# Walking a nanobody across a DUF2922 domain, one mutation at a time

The target is a DUF2922 domain-containing protein, and the sequence shown may be one domain of it.

Target sequence: MPTTKTLRLTFVTSDNKKASINVPEAAGDLEEVQVRDAMDKIANANVFERKGVDLYTKAQSAQYIERTTTSVFNDSKSM

The binder is a nanobody, numbered sequentially along the chain shown.

Starting design: QVQLQESGGGLVQPGGSLRLSCAASGTFLSLLALGWYRQAPGKERELVASILGTENTHYAESVEGRFTISRDNVKNTLYLQMNSLKPEDTAMYYCRDFISESWGQGTQVTVSS

Co-folded model of the target and the binder:
């Protein structure tokens, strides 16, 4: 049964709100220091903004999201 | 170790199009934060476009509406589709990985009649 992990990265915006990015199919064993370093680099690059608001100014949190799909019924096979 | 290699530059007439490619290899977050910079002779290197993930894109004002940044996660390739090219777009174009802070070697784009 395949398990797809999504890594959700959450930043504080320049107007003190939250902005998240989901990274699909992320490696499932990343350590805190690796994720913090990547988020700090994204924030320090300061090359992402929307309508005058820098979306990714400071790392706030990161979490893995796993979704497991178990089929109960599927009639799309050859019939 | 992130490695970046650009290709697709060349000579094109004003109004023409080119697509730049950046073949990327890396070990962290599938090269999550990438961008294109350019440098014309005698000028500073400037940001052209950046992408975070697959759909969070940003563009320099001078190229918005004409250039499109995109990526192919299967091939680990970053693209820059450049349409309606102008002589002012003439520059060496570089791929940048913001997380590793790596640069590619560059590919020359020349827009001239």
């Amino acid at each position: 049964m395949p398990t797809t992990k999504t890594l959700r990265l959450t930043f504080v915006t320049s107007d003190n709100k939250k902005a998240s990015i989901n990274v699909p199919e992320a490696a499932g064993d990343l350590e805190e220091v690796q994720v913090r370093d990547a988020m700090d680099k994204i924030a320090n690059a300061n090359v992402f903004e929307r309508k005058g608001v820098d979306l990714y100014t400071k790392a706030q949190s990161a979490q893995y999201i796993e979704r497991t799909t178990t089929s109960v019924f599927n009639d799309s096979k050859s019939m | 170790q992130v490695q970046l290699q650009e290709s697709g530059g060349g000579l094109v007439q004003p109004g023409g199009s080119l697509r730049l490619s950046c073949a990327a290899s890396g070990t962290f977050l599938s090269l999550l934060a990438l961008g294109w910079y350019r440098q014309a002779p005698g000028k500073e290197r400037e940001l052209v476009a950046s992408i975070l993930g697959t759909e969070n894109t940003h563009y320099a004002e001078s190229v918005e509406g004409r250039f499109t940044i995109s990526r192919d996660n299967v091939k680990n390739t970053l693209y820059l589709q450049m349409n309606s090219l102008k002589p002012e777009d003439t520059a060496m174009y570089y791929c940048r990985d913001f997380i590793s802070e790596s640069w590619g070697q560059g590919t020359q784009v020349t827009v001239s009649s």

Every structure and every binding outcome described here comes from a structure prediction model, not from a laboratory measurement.

## Trial 1: L29→W

This mutation replaces a leucine in CDR1 of the binder with tryptophan. Predicted binding is essentially unchanged, so the starting design stays the reference. In the reference, L29 sits against L30 and A38 of the target. W29 keeps both neighbors and also reaches L7, L9 and V35. The larger aromatic side chain probably finds more greasy surface to cover, yet on its own that extra contact brings no clear predicted gain.

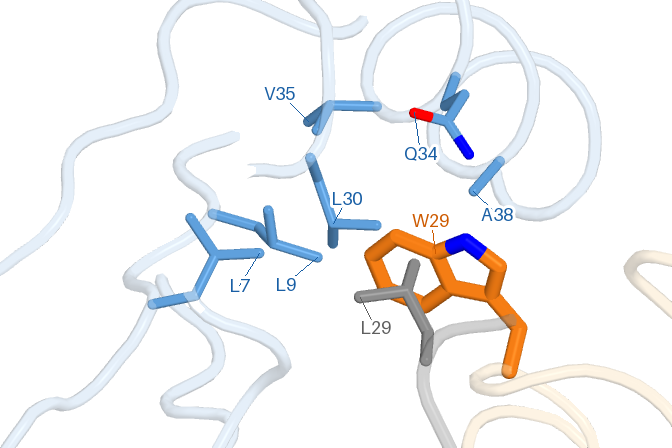
L29→W in CDR1, with the old side chain in gray, the new one in orange, and target residues L7, L9, L30, Q34, V35 and A38 in blue. Dashes in these pictures mark polar contacts in a single prediction; a bond that most other predictions lack is treated as absent in the text.

## Trial 2: S50→Q

Here a small CDR2 serine becomes the longer, still polar glutamine. The variant ranks worse than the reference, and S50 is kept. The serine side chain hydrogen-bonds to the backbone of target V47 and touches V47 and F48. Q50 retains only the F48 contact. Nearby, binder residues L29, L32 and T54 each gain a target neighbor, while I99 loses A38. A likely reason for the drop is that glutamine is too long to replace serine's compact fit and hydrogen bond.

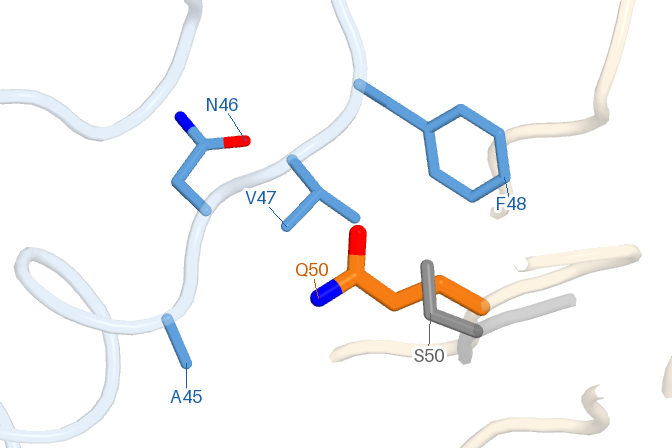
S50→Q in CDR2, shown with target residues A45, N46, V47 and F48.

## Trial 3: F98→N

F98 lies in CDR3, and this mutation exchanges its aromatic ring for a small polar side chain. Predicted affinity decreases sharply, and the reference is retained. F98 rests against A45, V47 and F48 of the target, a largely hydrophobic group. The model cannot place N98 with confidence, so no replacement contacts can be read from it. Asparagine's polarity probably makes it a poor partner for these nonpolar neighbors.

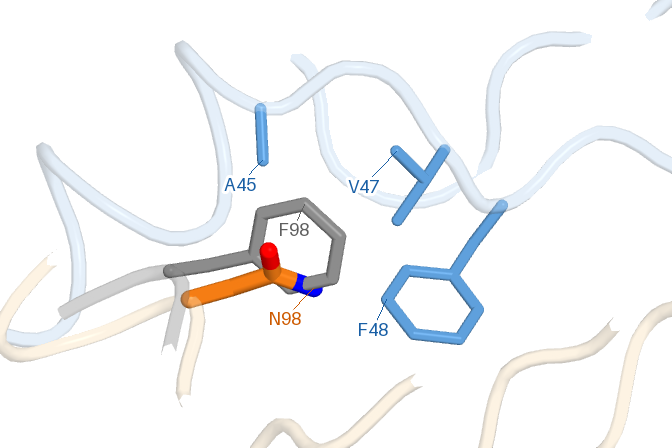
F98→N in CDR3, shown with target residues A45, V47 and F48.

## Trial 4: S50→F

The CDR2 serine is altered again, this time to a large aromatic residue. The mutation is predicted to be harmful, and the reference still carries S50. The original side chain offers a hydrogen bond to the V47 backbone along with contacts to V47 and F48. F50 has no reliably modelled position, so its own contacts are unknown. Phenylalanine cannot make a side-chain hydrogen bond and is much bulkier than serine; either property could account for the loss.

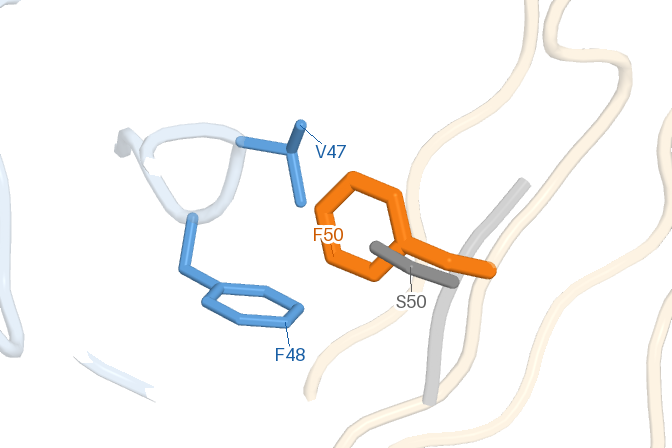
S50→F in CDR2, shown with target residues V47 and F48.

## Trial 5: F98→I

At the CDR3 position already tried with asparagine, phenylalanine now gives way to isoleucine. Predicted binding holds steady, and F98 remains in the reference. The phenylalanine's contacts with target A45, V47 and F48 become light touches on those same residues, plus K41. Isoleucine is smaller and lacks a ring, but it is still hydrophobic, which may be why the model tolerates it where it does not tolerate asparagine.

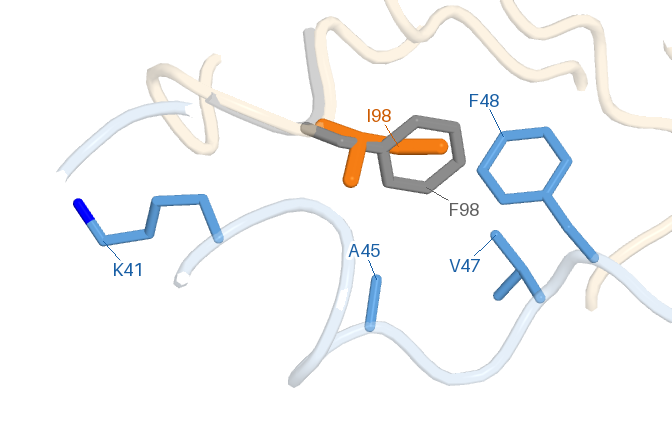
F98→I in CDR3, shown with target residues K41, A45, V47 and F48.

## Trial 6: F98→L

Leucine is the next replacement for F98, and it ranks worse than the reference, which therefore stays as it is. L98 keeps its contact with target F48 but loses A45 and V47. The narrower footprint fits the weaker prediction. Hydrophobicity and size alone do not explain the result, since leucine and isoleucine are close to equal in both and isoleucine leaves the ranking level.

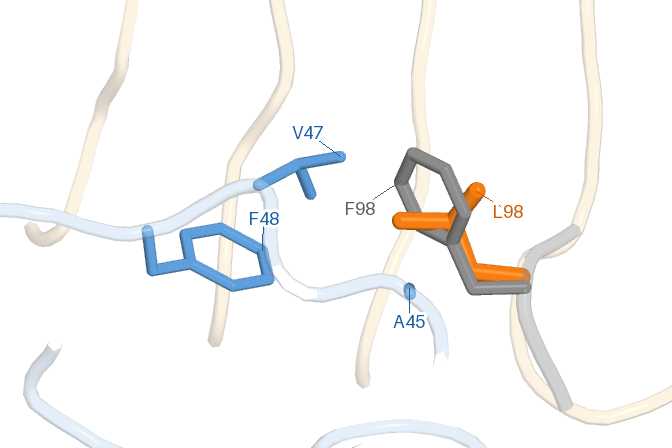
F98→L in CDR3, shown with target residues A45, V47 and F48.

## Trial 7: S30→N and H58→N

Two mutations arrive together, one in CDR1 and one in CDR2. As a pair they are predicted to be harmless, and neither is carried forward. Residue 30 has no steady contact with the target as either serine or asparagine. At position 58, histidine rests against target E49, whereas the asparagine side chain hydrogen-bonds to the backbone of V47. One polar interaction seems to stand in for another, though the separate effects of the two mutations cannot be told apart.

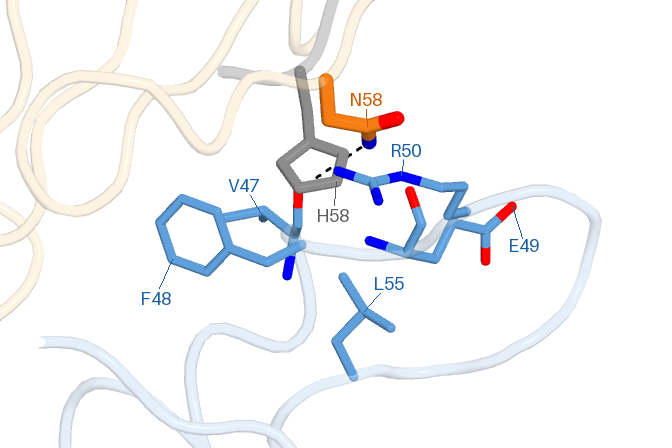
H58→N in CDR2, shown with target residues V47, F48, E49, R50 and L55.

## Trial 8: L52→W

This mutation puts tryptophan in place of a CDR2 leucine. Predicted binding is greatly reduced, and L52 is kept. The leucine nestles among target residues I21, I42, F48 and Y56, a mostly hydrophobic setting. W52 has no confidently predicted placement. Because both side chains are largely nonpolar, the extra bulk of tryptophan is the more plausible problem in this version of the binder.

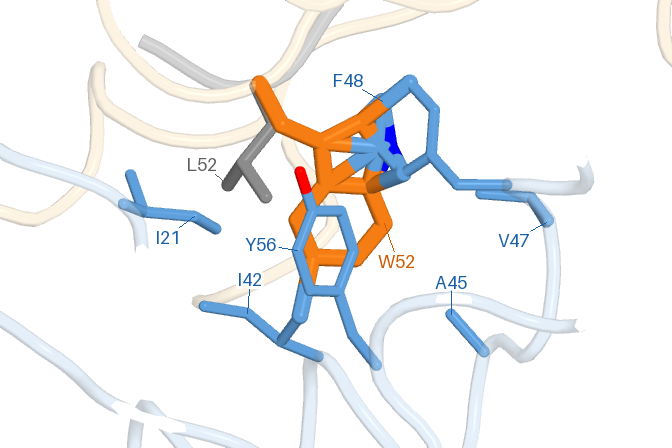
L52→W in CDR2, shown with target residues I21, I42, A45, V47, F48 and Y56.

## Trial 9: L29→W and H58→N

The CDR1 tryptophan is now combined with the CDR2 asparagine. Predicted affinity increases, and the double mutant becomes the new reference. W29 extends from target L30 and A38 to L7, L9, V23 and V35 as well. N58 gives up histidine's contact with E49, touches F48, and makes a side-chain hydrogen bond to the V47 backbone. Wider hydrophobic cover plus a new polar anchor may work together. L29→W alone left the ranking level, as did H58→N alongside S30→N, so the gain belongs to the pair.

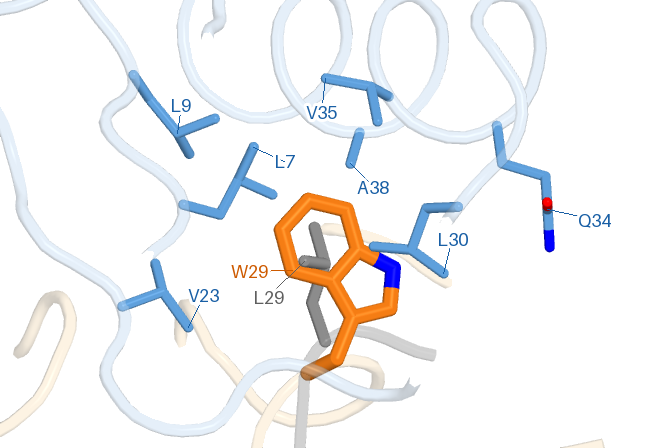
L29→W in CDR1, shown with target residues L7, L9, V23, L30, Q34, V35 and A38.

## Trial 10: A33→T

In CDR1, a small alanine becomes threonine, which is slightly larger and carries a hydroxyl group. The variant ranks worse, leaving A33 in the reference. A33 touches target I42 in the current reference; T33 touches F48 instead. That switch explains little by itself, because A33 also meets F48 in the starting design. The added size or polarity beside hydrophobic neighbors is a possible cause.

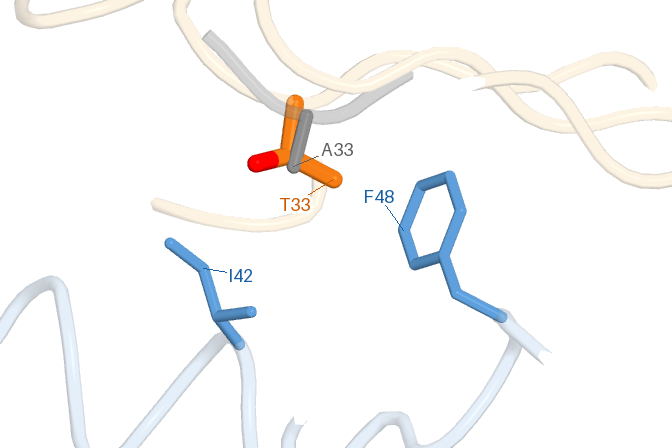
A33→T in CDR1, shown with target residues I42 and F48.

## Trial 11: L32→I

Leucine and isoleucine have the same atoms in a different arrangement, and this CDR1 mutation swaps one for the other. It is predicted to be harmful, so L32 stays. Both side chains contact V23 of the target, and the listed contacts do not explain the drop. The different branching of isoleucine may suit the site less well, but that is only a tentative reading.

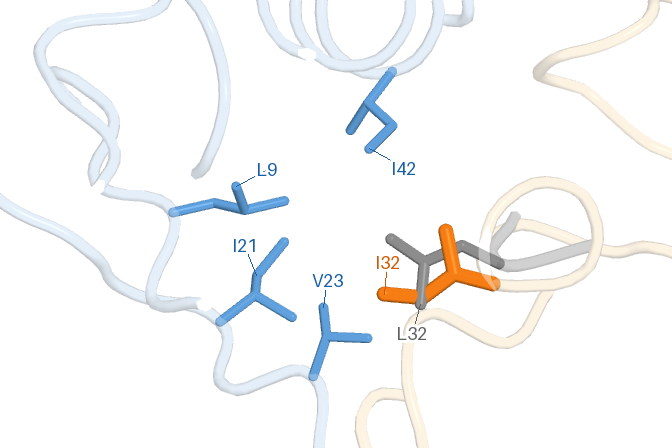
L32→I in CDR1, shown with target residues L9, I21, V23 and I42.

## Trial 12: N58→F

The CDR2 asparagine introduced in Trial 9 is replaced by phenylalanine. Predicted affinity neither rises nor falls noticeably, and the reference keeps N58. The side-chain hydrogen bond to the V47 backbone disappears. In exchange, F58 contacts target F48, E49, R50, L55 and Y56. Broader contact from a large aromatic side chain may roughly offset the lost hydrogen bond.

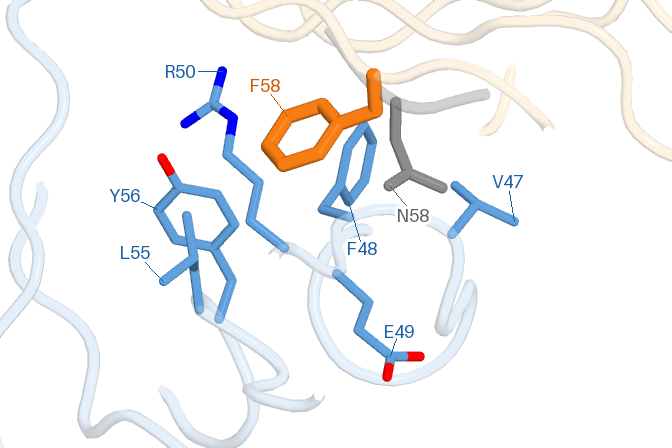
N58→F in CDR2, shown with target residues V47, F48, E49, R50, L55 and Y56.

## Trial 13: N58→H and F98→V

One mutation restores histidine in CDR2, while the other trims the CDR3 phenylalanine to valine. Together they reduce predicted binding, and the reference is unchanged. H58 swaps the hydrogen bond to the V47 backbone for one to the backbone of E49, and touches F48 and E49. V98 merely brushes K41, I42 and A45, where F98 rests firmly against A45 and V47. Valine's smaller size could contribute, but the trial does not show which mutation is responsible.

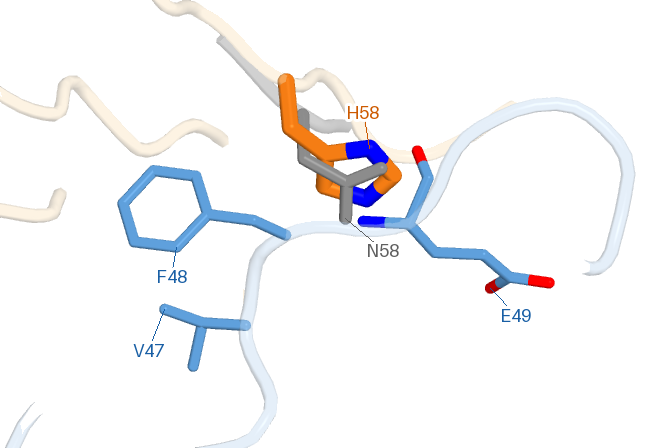
N58→H in CDR2, shown with target residues V47, F48 and E49.

## Trial 14: G53→V

A CDR2 glycine, the smallest residue, becomes the branched, hydrophobic valine. This ranks better, and V53 joins the reference. Neither G53 nor V53 has a steady contact with the target, and nearby L52 even loses its contact with I42. The contacts therefore do not explain the improvement. One possibility is that valine limits the flexibility glycine gives the loop.

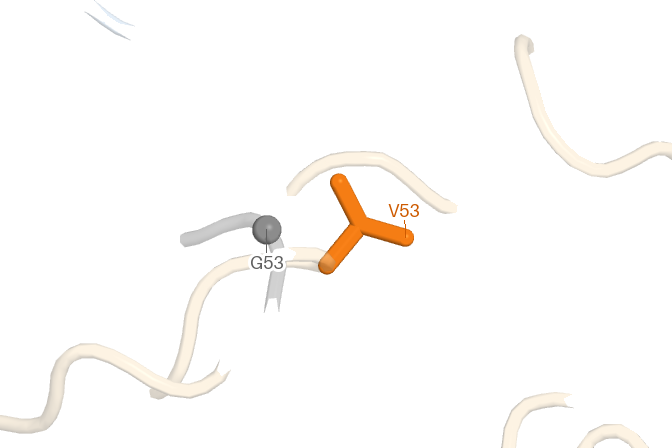
G53→V in CDR2, where no target residue lies close enough to be drawn.

## Trial 15: F28→Y and L52→W

A CDR1 phenylalanine gains a hydroxyl group as tyrosine, and tryptophan returns at position 52 in CDR2. The pair leaves predicted binding about level, and neither mutation is adopted. Y28 keeps target V23 but exchanges P24 for A26. W52 now has a modelled position, touching F11, I21, I42, F48 and Y56. Elsewhere, T54 reaches I21 and the backbone of binder I99 hydrogen-bonds to K41. Tryptophan's bulk appears better accommodated than in Trial 8, but F28→Y and the changed reference both differ from that test, so the cause is unresolved.

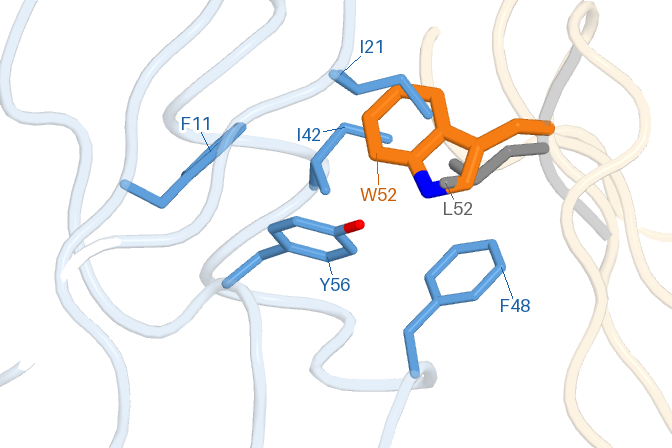
L52→W in CDR2, shown with target residues F11, I21, I42, F48 and Y56.

## Trial 16: I99→V

This CDR3 mutation shortens isoleucine to valine, keeping a branched hydrophobic side chain. It is predicted to be helpful, and V99 enters the reference. Both versions contact A38 and I42 on the target, while W29 loses its contact with V35. The contacts give no clear reason for the gain; a slightly smaller side chain may simply fit more comfortably.

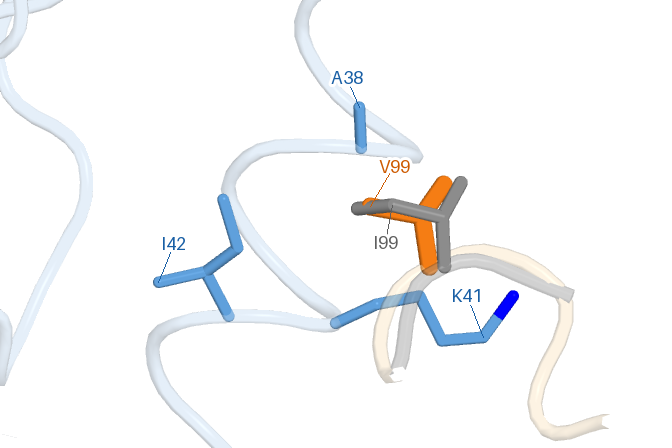
I99→V in CDR3, shown with target residues A38, K41 and I42.

## Trial 17: S30→N

The CDR1 serine changes to asparagine, this time alone. The ranking barely moves, and S30 remains in the reference. Each side chain only grazes V23 of the target. With so little contact before or after, a neutral prediction is unsurprising.

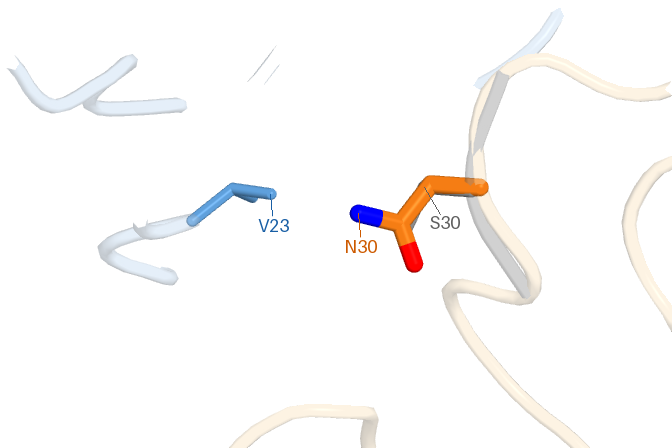
S30→N in CDR1, shown with target residue V23.

## The design that emerges

The best design is the reference from Trial 16, which differs from the start by L29→W, G53→V, H58→N and I99→V. It ranks far better than the starting design, and its interface is confidently predicted, though actual binding remains unknown.

Final design: QVQLQESGGGLVQPGGSLRLSCAASGTFWSLLALGWYRQAPGKERELVASILVTENTNYAESVEGRFTISRDNVKNTLYLQMNSLKPEDTAMYYCRDFVSESWGQGTQVTVSS

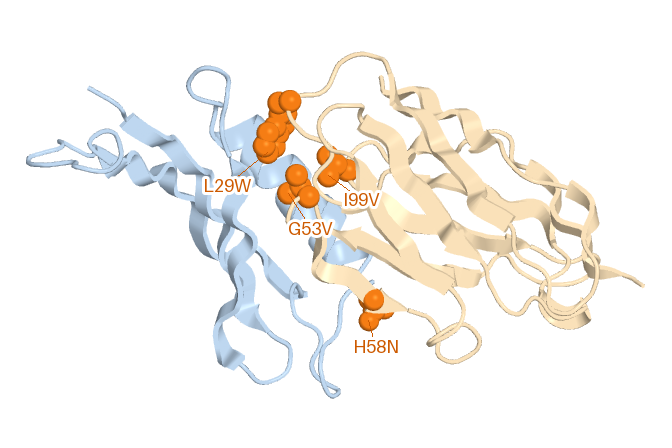
The whole final complex, with the target in pale blue, the binder in pale orange, and the side chains that differ from the start as orange spheres.

## What this target wants from a binder

The predictions favor a hydrophobic core with a few well-placed polar contacts. In CDR2, L52 meets target I21, F48 and Y56. Tryptophan there is strongly disfavored in one setting and tolerated in another, so leucine is the safer choice. In CDR3, position 98 needs a hydrophobic side chain: phenylalanine or isoleucine serves, leucine is weaker, and asparagine should be avoided. Valine remains uncertain because it was tried only alongside N58→H. At position 99, valine is preferred to isoleucine against A38 and I42.

In CDR1, the predictions favor leucine at 32 and alanine at 33 over the alternatives tried. Tryptophan at 29 covers the target's L7 and L30 in the final design, but its benefit appears only in combination with N58.

Beside target V47 and F48, position 50 calls for a small polar residue; serine is favored over both larger replacements. Asparagine at 58 adds another side-chain hydrogen bond to the V47 backbone, although phenylalanine ranks about equally there. Valine at 53 helps without touching the target, a reminder that contacts do not tell the whole story, and position 30 accepts serine or asparagine. Binder L47 against target V47, and negatively charged E101 beside positively charged K41, look sensible to keep, but neither was tested.